# Antibody Fv changes against a Cytomitobacter S1-like domain

Target, an S1-like domain-containing protein from Cytomitobacter: MSSTSIQFYGIVESICAGRIIVLLQEEVKTKTKVKENTRIAASLSGRIKNNKIRITIGDKVRLNVNSDNLQKGIIVFREK

Starting antibody Fv: VH: EVQLQQSGPELVKPGASVKISCKASGYGVSYLIINWMKQSPEKSLEWIGEILIANGETTDNQKFKAKATLTVDKSSSTAYMQLKSLTSEDSAVYYCARTTPFYWGQGTSVTVSS VL: DIVLTQSPASLAVSLGQRATISCRASESVEYFGYDNLQWYQQKPGQPPKVLIYAASRLFSGVPARFSGSGSGTDFSLNIHPVEEDDIAMYFCQQSKKFPLTFGGGTKLEIK

Computed backbone of the complex, before any changes:
């Protein structure tokens, strides 16, 4: 069984006790729009944490999602 | 837009239990987390806990762990809070809410008559 | 638990003047540059409504006469100019860690 990482753009909707909820918008590669009101729980990548990149509600982010677990993502980049 | 609709007011006797519902409408496939709050007659607000609709996982305020039990029916996107062994100290308005919590239900008044 | 202490408990302000409400946290509510501090307005018979999130960010649809400031442990909500519609209870709330906690509230009246 192979797993693949799919990248999405999303908007940070909430941050609570270190847990980040992202409202997904579209897949980065295909530009395919994500179904309205699709949310995912996300954590910060090590690079985001180590570089102290600030993430706040309303930010557009790029996140990696493993195709085997579409309920969780990792934020890897803050767009703007 | 996700809206939260709570069940109606409850008038109950000491020692009884009540179960308050919070139905989410407009809900899609996502992480929906429902928070529960108690607001005492003197306006103080206390967080009771939260529950994830998708799988029923909870994070509970230790203060309320013996009083309140949070459950879900994921097929109807409805969260429930059961309050047991009611006393006059449990008379309050109870709210459900989502998102940090930015969006609150209308509240459910619970009155425990002596 | 993070204790939030609001002051004053009540306050009366003339129409058109400035109201300032303080919230002090027992420990920092900052997490990676994000201040986990919200302000809510609650009118009688209604649920709380969020005004400010992240200490200073105005929630969508909230009039610009509401503003928030502060960081770490000391926060303020400012209302200027105060209007009749602003008669309400105001609460701060932290989302840095569980359990989530609220300030004791501030009642705003027009004198």
């Amino acid at each position: 069984m192979s797993s693949t990482s799919i990248q999405f753009y999303g908007i940070v909707e909430s941050i609570c006790a270190g847990r980040i909820i992202v409202l997904l918008q579209e897949e980065v590669k295909t530009k395919t729009k994500v179904k309205e009101n699709t949310r995912i729980a996300a954590s910060l990548s090590g690079r985001i944490k180590n570089n102290k990149i600030r993430i706040t509600i309303g930010d557009k982010v790029r996140l990696n999602v493993n195709s085997d677990n579409l309920q969780k993502g990792i934020i890897v980049f803050r767009e703007k | 837009e996700v809206q939260l609709q709570q069940s109606g007011p409850e008038l109950v006797k000491p020692g009884a239990s009540v179960k308050i519902s919070c139905k989410a409408s407009g809900y899609g496939v996502s992480y929906l987390i429902i928070n529960w709050m108690k607001q005492s007659p003197e306006k103080s607000l206390e967080w009771i806990g939260e529950i994830l609709i998708a799988n029923g996982e909870t994070t509970d305020n230790q203060k309320f762990k013996a009083k309140a039990t949070l459950t879900v029916d994921k097929s109807s996107s409805t969260a429930y809070m059961q309050l047991k062994s009611l006393t006059s100290e449990d008379s309050a308005v109870y709210y459900c809410a989502r998102t940090t919590p930015f969006y609150w239900g209308q509240g459910t008044s619970v009155t425990v008559s002596s | 638990d993070i204790v939030l202490t609001q002051s004053p408990a009540s306050l009366a302000v003339s129409l058109g003047q400035r109201a300032t409400i303080s919230c002090r946290a027992s420990e920092s509510v900052e997490y990676f540059g994000y201040d986990n501090l919200q302000w809510y307005q609650q009118k009688p018979g209604q649920p709380p409504k969020v005004l400010i999130y992240a200490a200073s960010r105005l929630f969508s649809g909230v009039p610009a006469r509401f503003s928030g400031s502060g960081s770490g442990t000391d926060f303020s909500l400012n209302i200027h100019p105060v209007e009749e519609d602003d008669i309400a209870m105001y609460f701060c709330q932290q989302s840095k860690k569980f359990p989530l906690t609220f300030g004791g509230g501030t009642k705003l009246e027009i004198k």

The site centred on the target's strands and loop from Glu13 to Ile21, with helical Lys49 and the stretch from Arg54 to Ile57 alongside. Initially, heavy Glu50 formed a salt bridge with target Arg19, while light Tyr34 lay against target Ile15, Thr56 and Ile57.

Numbering runs sequentially along each chain, and each trial altered the working design, the best so far. All structures and binding changes here were computed, not observed.

## 1. Alanine in place of light Gly33

In the alanine variant, predicted binding was about as strong as in the starting design. This CDR-L1 position kept its backbone hydrogen bond to target Arg54, and the added methyl group touched that residue without evident benefit. Glycine stayed.

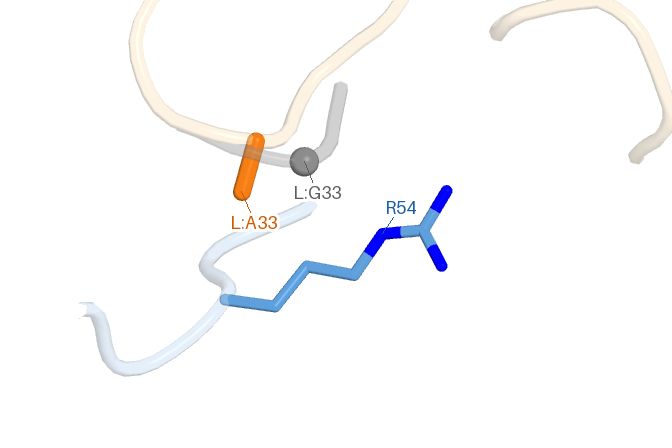
Alanine in place of light Gly33 near target Arg54, with the old side chain gray, the new one orange and target residues blue. These views use one predicted model apiece and draw its polar contacts as dashes; the text follows the consensus of the predictions, so the two can differ.

## 2. Glycine in place of heavy Tyr31

Introducing glycine brought no real shift in predicted binding. The CDR-H1 tyrosine had rested against target Ile21, Ala41 and Gln71, whereas glycine made no steady contact. The ring apparently contributed little despite its reach, but it was retained.

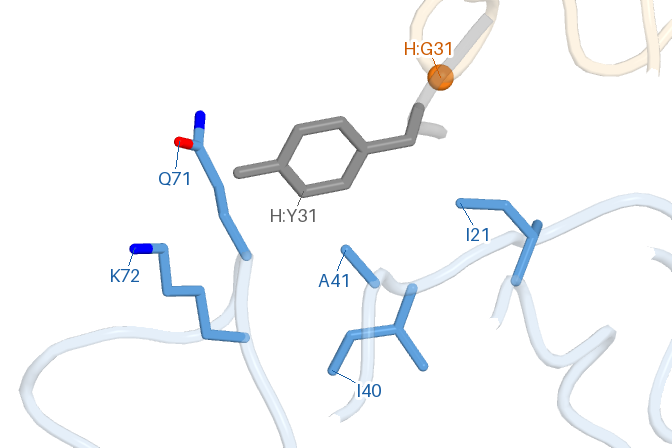
Glycine in place of heavy Tyr31, with target Ile21, Ala41 and Gln71.

## 3. Glutamine in place of light Phe98

After this change, predicted affinity roughly matched the working design's. Glutamine took over the CDR-L3 ring's contact with target Ala17, and heavy Tyr27 reached target Asn37. An aromatic side chain seemed unnecessary here, though phenylalanine stayed.

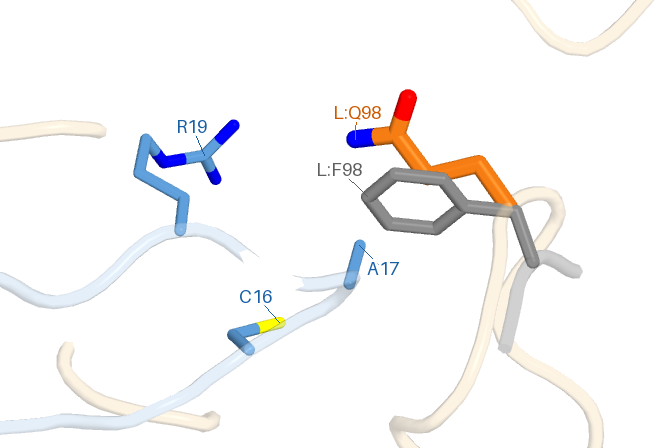
Glutamine in place of light Phe98, with target Cys16, Ala17 and Arg19.

## 4. Glutamate in place of heavy Thr99

Once glutamate was in the sequence, predicted affinity was higher. The local contacts did not explain this: the CDR-H3 threonine had touched target Glu13, and glutamate put a like charge near it.

Elsewhere, light Tyr31 met target Leu44 and light Arg57 hydrogen-bonded to the backbone of target Ile57, while light Gly33 lost its bond to target Arg54. The benefit may have come from this resettling. The variant became the working design.

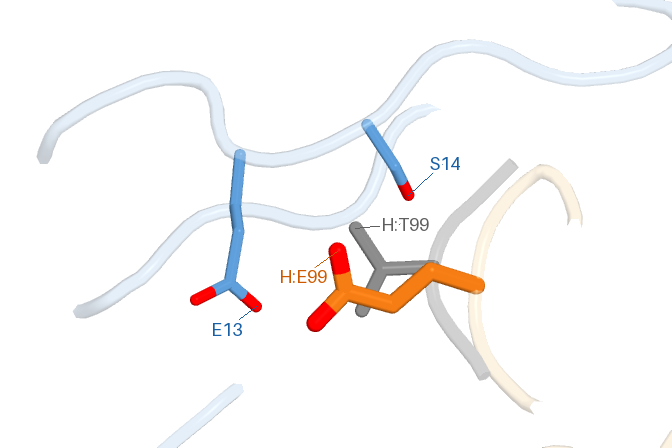
Glutamate in place of heavy Thr99, with target Glu13 and Ser14.

## 5. Alanine in place of light Gly33, alongside heavy Glu99

Following this change, the modelled complex was less stable. Glycine now only grazed target Arg54; alanine pressed against it, and light Tyr31 lost target Leu44. A methyl group tolerated earlier seemed to disturb the loop in its new setting, so glycine remained.

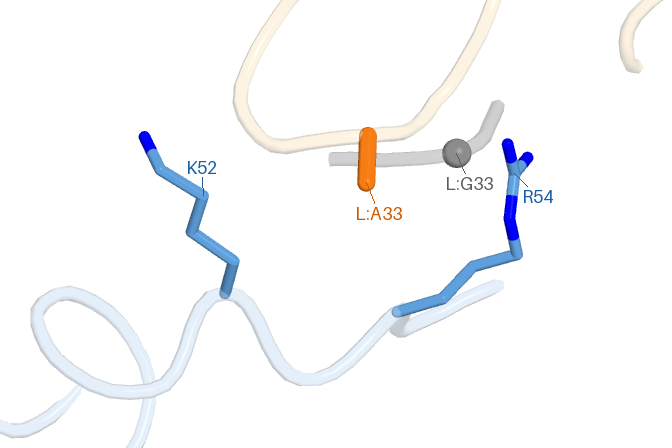
Alanine in place of light Gly33, with target Lys52 and Arg54.

## 6. Aspartate in place of heavy Glu99

Carrying aspartate, the modelled complex appeared about as stable as the working design's. The shorter acid lay against target Ser14 and avoided the like charge of target Glu13. Heavy Thr100 bonded to the backbone of target Ile15, and light Gly33 regained its bond to target Arg54.

However, heavy Phe102 and light Arg57 both let go of target Ile57, perhaps cancelling those gains. Glutamate was kept.

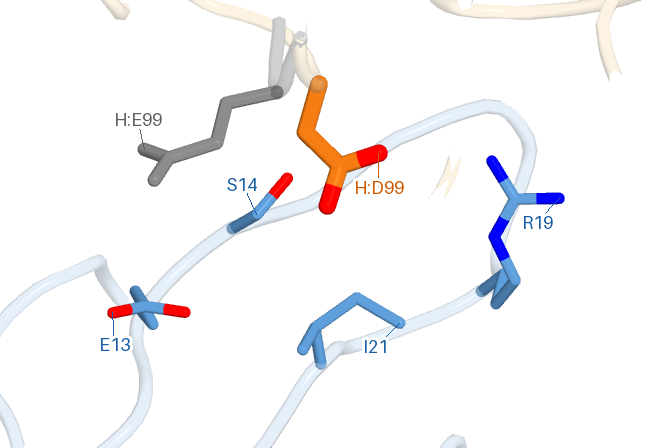
Aspartate in place of heavy Glu99, with target Glu13, Ser14, Arg19 and Ile21.

## 7. Isoleucine in place of light Gly33

In the isoleucine variant, predicted binding was far weaker, and the change was dropped. Glycine had skimmed target Arg54, but the variant could not be placed reliably on the target. Together with the alanine results, this suggested little room for bulk, or a loop shape that favored glycine's flexibility.

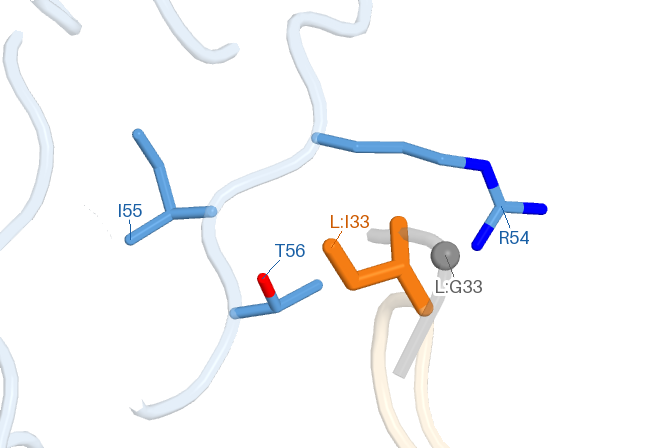
Isoleucine in place of light Gly33, with target Arg54, Ile55 and Thr56.

## 8. Tryptophan in place of light Glu30

Introducing tryptophan caused a steep decline in predicted binding. The CDR-L1 glutamate had formed a salt bridge with target Arg54, and no dependable binding arrangement emerged for the variant. Lost charge pairing, added bulk or both could have been responsible. Glutamate stayed.

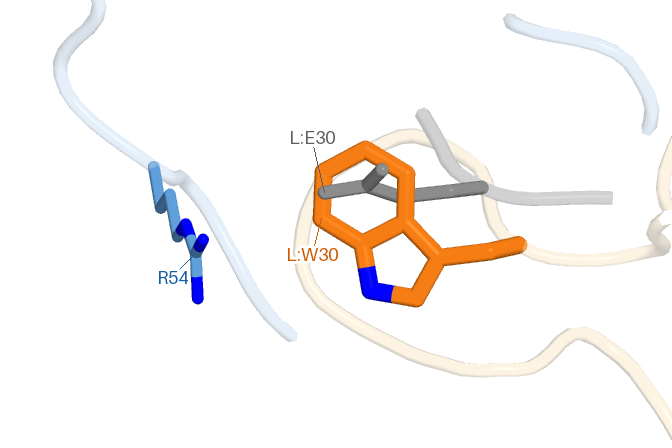
Tryptophan in place of light Glu30, with target Arg54.

## 9. Valine in place of light Phe32

After this change, the binder showed a loss in predicted affinity. The CDR-L1 phenylalanine had lain against target Leu44 and Lys49, with a backbone-to-backbone hydrogen bond to target Ile55. Valine kept only the Leu44 contact, and light Arg57 lost its bond to target Ile57. The short, branched side chain probably could not span this surface, and it was discarded.

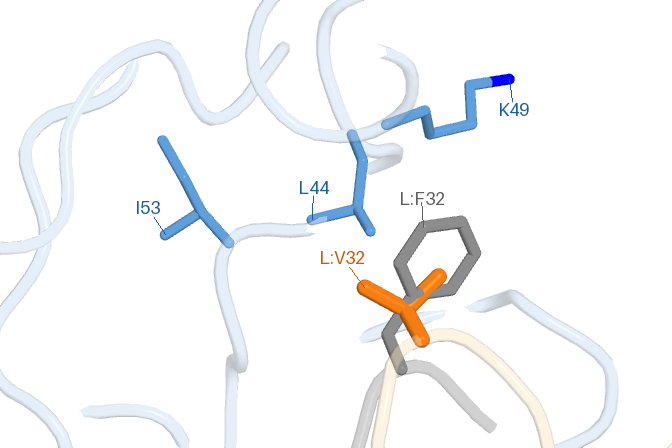
Valine in place of light Phe32, with target Leu44, Lys49 and Ile53.

## 10. Phenylalanine in place of light Arg57

Once phenylalanine was present, predicted affinity was lower. The CDR-L2 arginine had hydrogen-bonded to the backbone of target Ile57, which a phenyl ring cannot do. The ring found no steady contact, and light Tyr31 left target Leu44. A long polar side chain seemed better suited, and arginine remained.

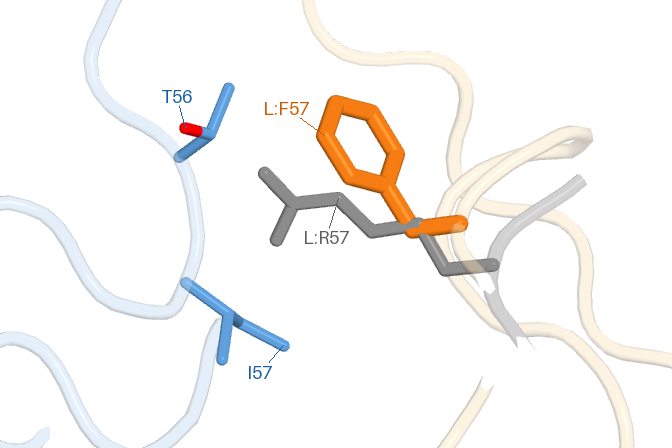
Phenylalanine in place of light Arg57, with target Thr56 and Ile57.

## 11. Tyrosine in place of light Lys96

Following this change, the complex was predicted to be less stable. Both residues only brushed target Ala17 and Gly18 from CDR-L3, leaving the cause unclear. Light Gly33 recovered its bond to target Arg54, but light Arg57 lost its bond to target Ile57, so the effect may have been indirect. Lysine was retained.

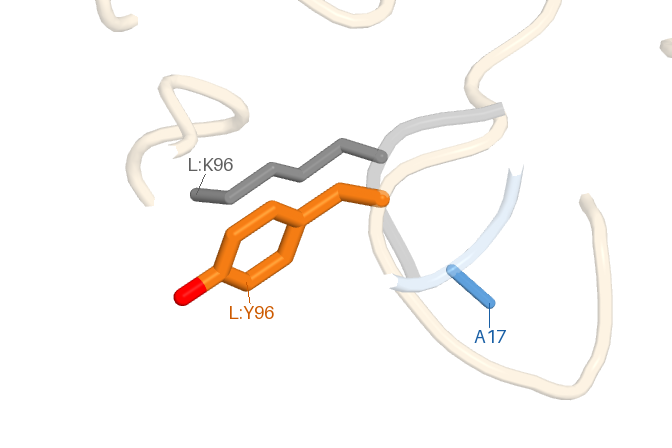
Tyrosine in place of light Lys96, with target Ala17.

## 12. Proline in place of heavy Thr100

Carrying proline, the modelled complex appeared more stable than the working design's. Threonine had scarcely reached target Ser14 and Ile15, whereas proline sat against target Glu13 and Ser14. Heavy Arg98 formed a salt bridge with target Glu13, and heavy Glu99 exchanged its unfavorable proximity to that acid for contact and a hydrogen bond with target Ser14.

Proline restricts the backbone and may have held CDR-H3 in a better-matched shape. It was carried forward, although light Arg57 lost its bond to target Ile57 and light Ser95 left target Cys16.

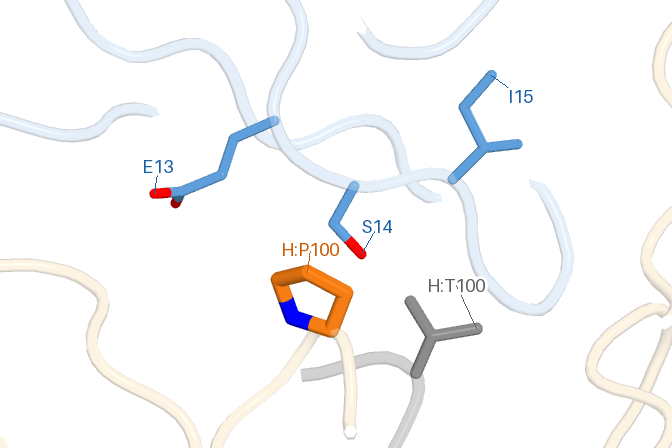
Proline in place of heavy Thr100, with target Glu13, Ser14 and Ile15.

## 13. Glutamine in place of light Asp35

In the glutamine variant, predicted binding was stronger. Neither residue touched the target steadily, so removing the charge or lengthening the side chain may have acted through the shape of CDR-L1. Light Phe32 gained contact with target Lys52 and bonded to the backbone of target Ile55, while light Arg57 hydrogen-bonded to target Thr56. Heavy Pro100 lost contact with target Glu13. Glutamine joined the working design.

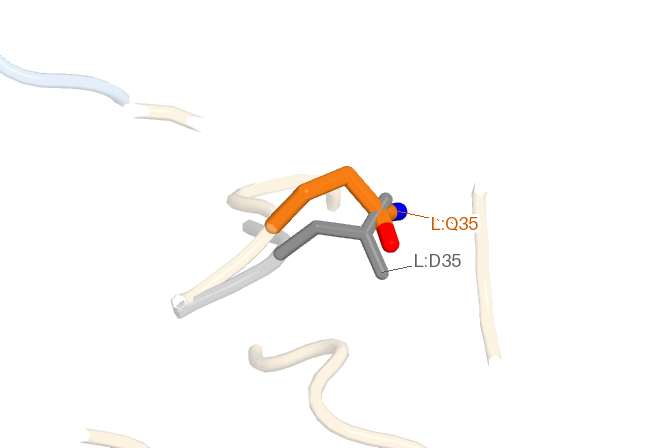
Glutamine in place of light Asp35, with no target residue close enough to draw.

## 14. Histidine in place of light Phe32

Introducing histidine left predicted binding about the same. It preserved the contacts with target Leu44 and Lys49 and the backbone bond to target Ile55, though not the contact with target Lys52. Light Tyr31 also bonded to the backbone of target Gly18 and touched target Ile20. Given valine's result, a flat ring seemed to matter more than hydrophobicity. Phenylalanine stayed.

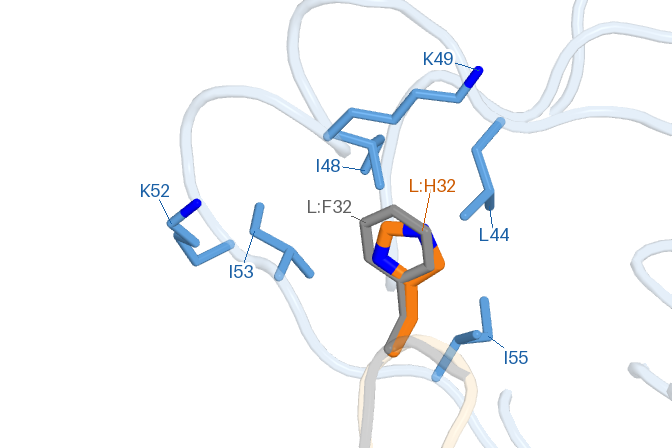
Histidine in place of light Phe32, with target Leu44, Lys49, Lys52 and Ile55.

## 15. Leucine in place of heavy Val29

After this change, predicted affinity was on a par with the working design's. Neither hydrophobic residue made steady target contact from this CDR-H1 position, consistent with the lack of effect. Valine remained.

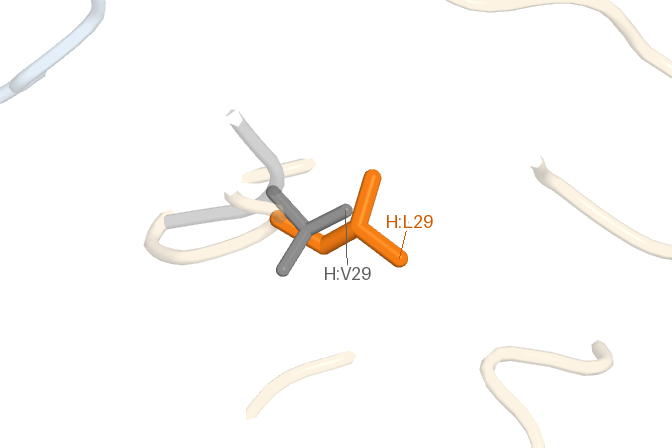
Leucine in place of heavy Val29, with no target residue within drawing range.

## 16. Leucine in place of heavy Gly28

Once leucine was in place, predicted affinity was essentially unchanged. The CDR-H1 glycine had grazed target Asn37 and Arg39, and leucine only grazed Asn37. This polar edge apparently offered a hydrophobic side chain little, and glycine was kept.

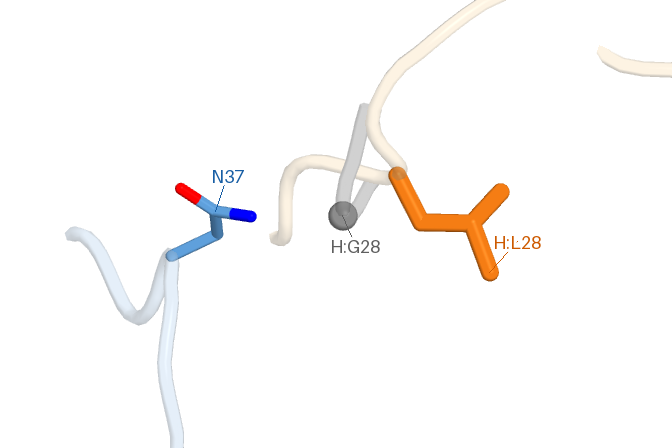
Leucine in place of heavy Gly28, with target Asn37.

## The final design and what the target favored

The best design came from trial 13 and combined heavy Glu99, heavy Pro100 and light Gln35. Its predicted binding was far better than at the start, with moderate confidence in the modelled interface.

Final sequence: VH: EVQLQQSGPELVKPGASVKISCKASGYGVSYLIINWMKQSPEKSLEWIGEILIANGETTDNQKFKAKATLTVDKSSSTAYMQLKSLTSEDSAVYYCAREPPFYWGQGTSVTVSS VL: DIVLTQSPASLAVSLGQRATISCRASESVEYFGYQNLQWYQQKPGQPPKVLIYAASRLFSGVPARFSGSGSGTDFSLNIHPVEEDDIAMYFCQQSKKFPLTFGGGTKLEIK

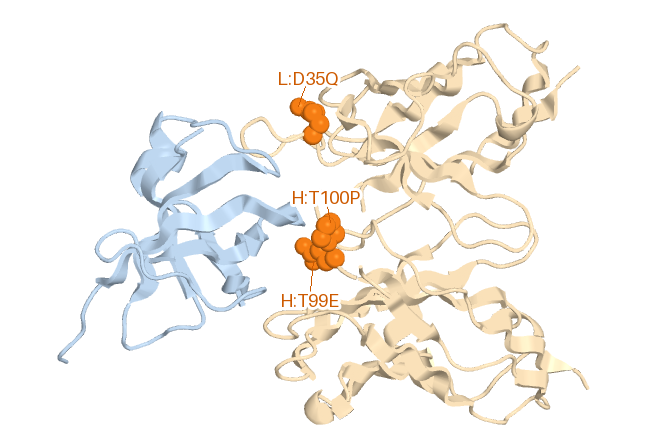
The final complex, with the target pale blue, the binder pale orange and the changed side chains as orange spheres.

On the heavy chain, the predictions favored an acid at 99 followed by proline. In the final model, heavy Glu99 hydrogen-bonded to target Ser14 and joined heavy Glu50 in pairing with target Arg19, while heavy Arg98 paired with target Glu13.

On the light chain, they favored an acid at 30 for target Arg54, a ring at 32 across target Leu44 and Lys49, glycine at 33, glutamine at 35, and arginine at 57 for hydrogen bonds to target Thr56 and Ile57. Heavy 28, 29 and 31 and light 98 tolerated the replacements tried. The changes to avoid, by these predictions, were bulk at light 30 or 33 above all, then valine at light 32 and aromatic replacements at light 57 or 96.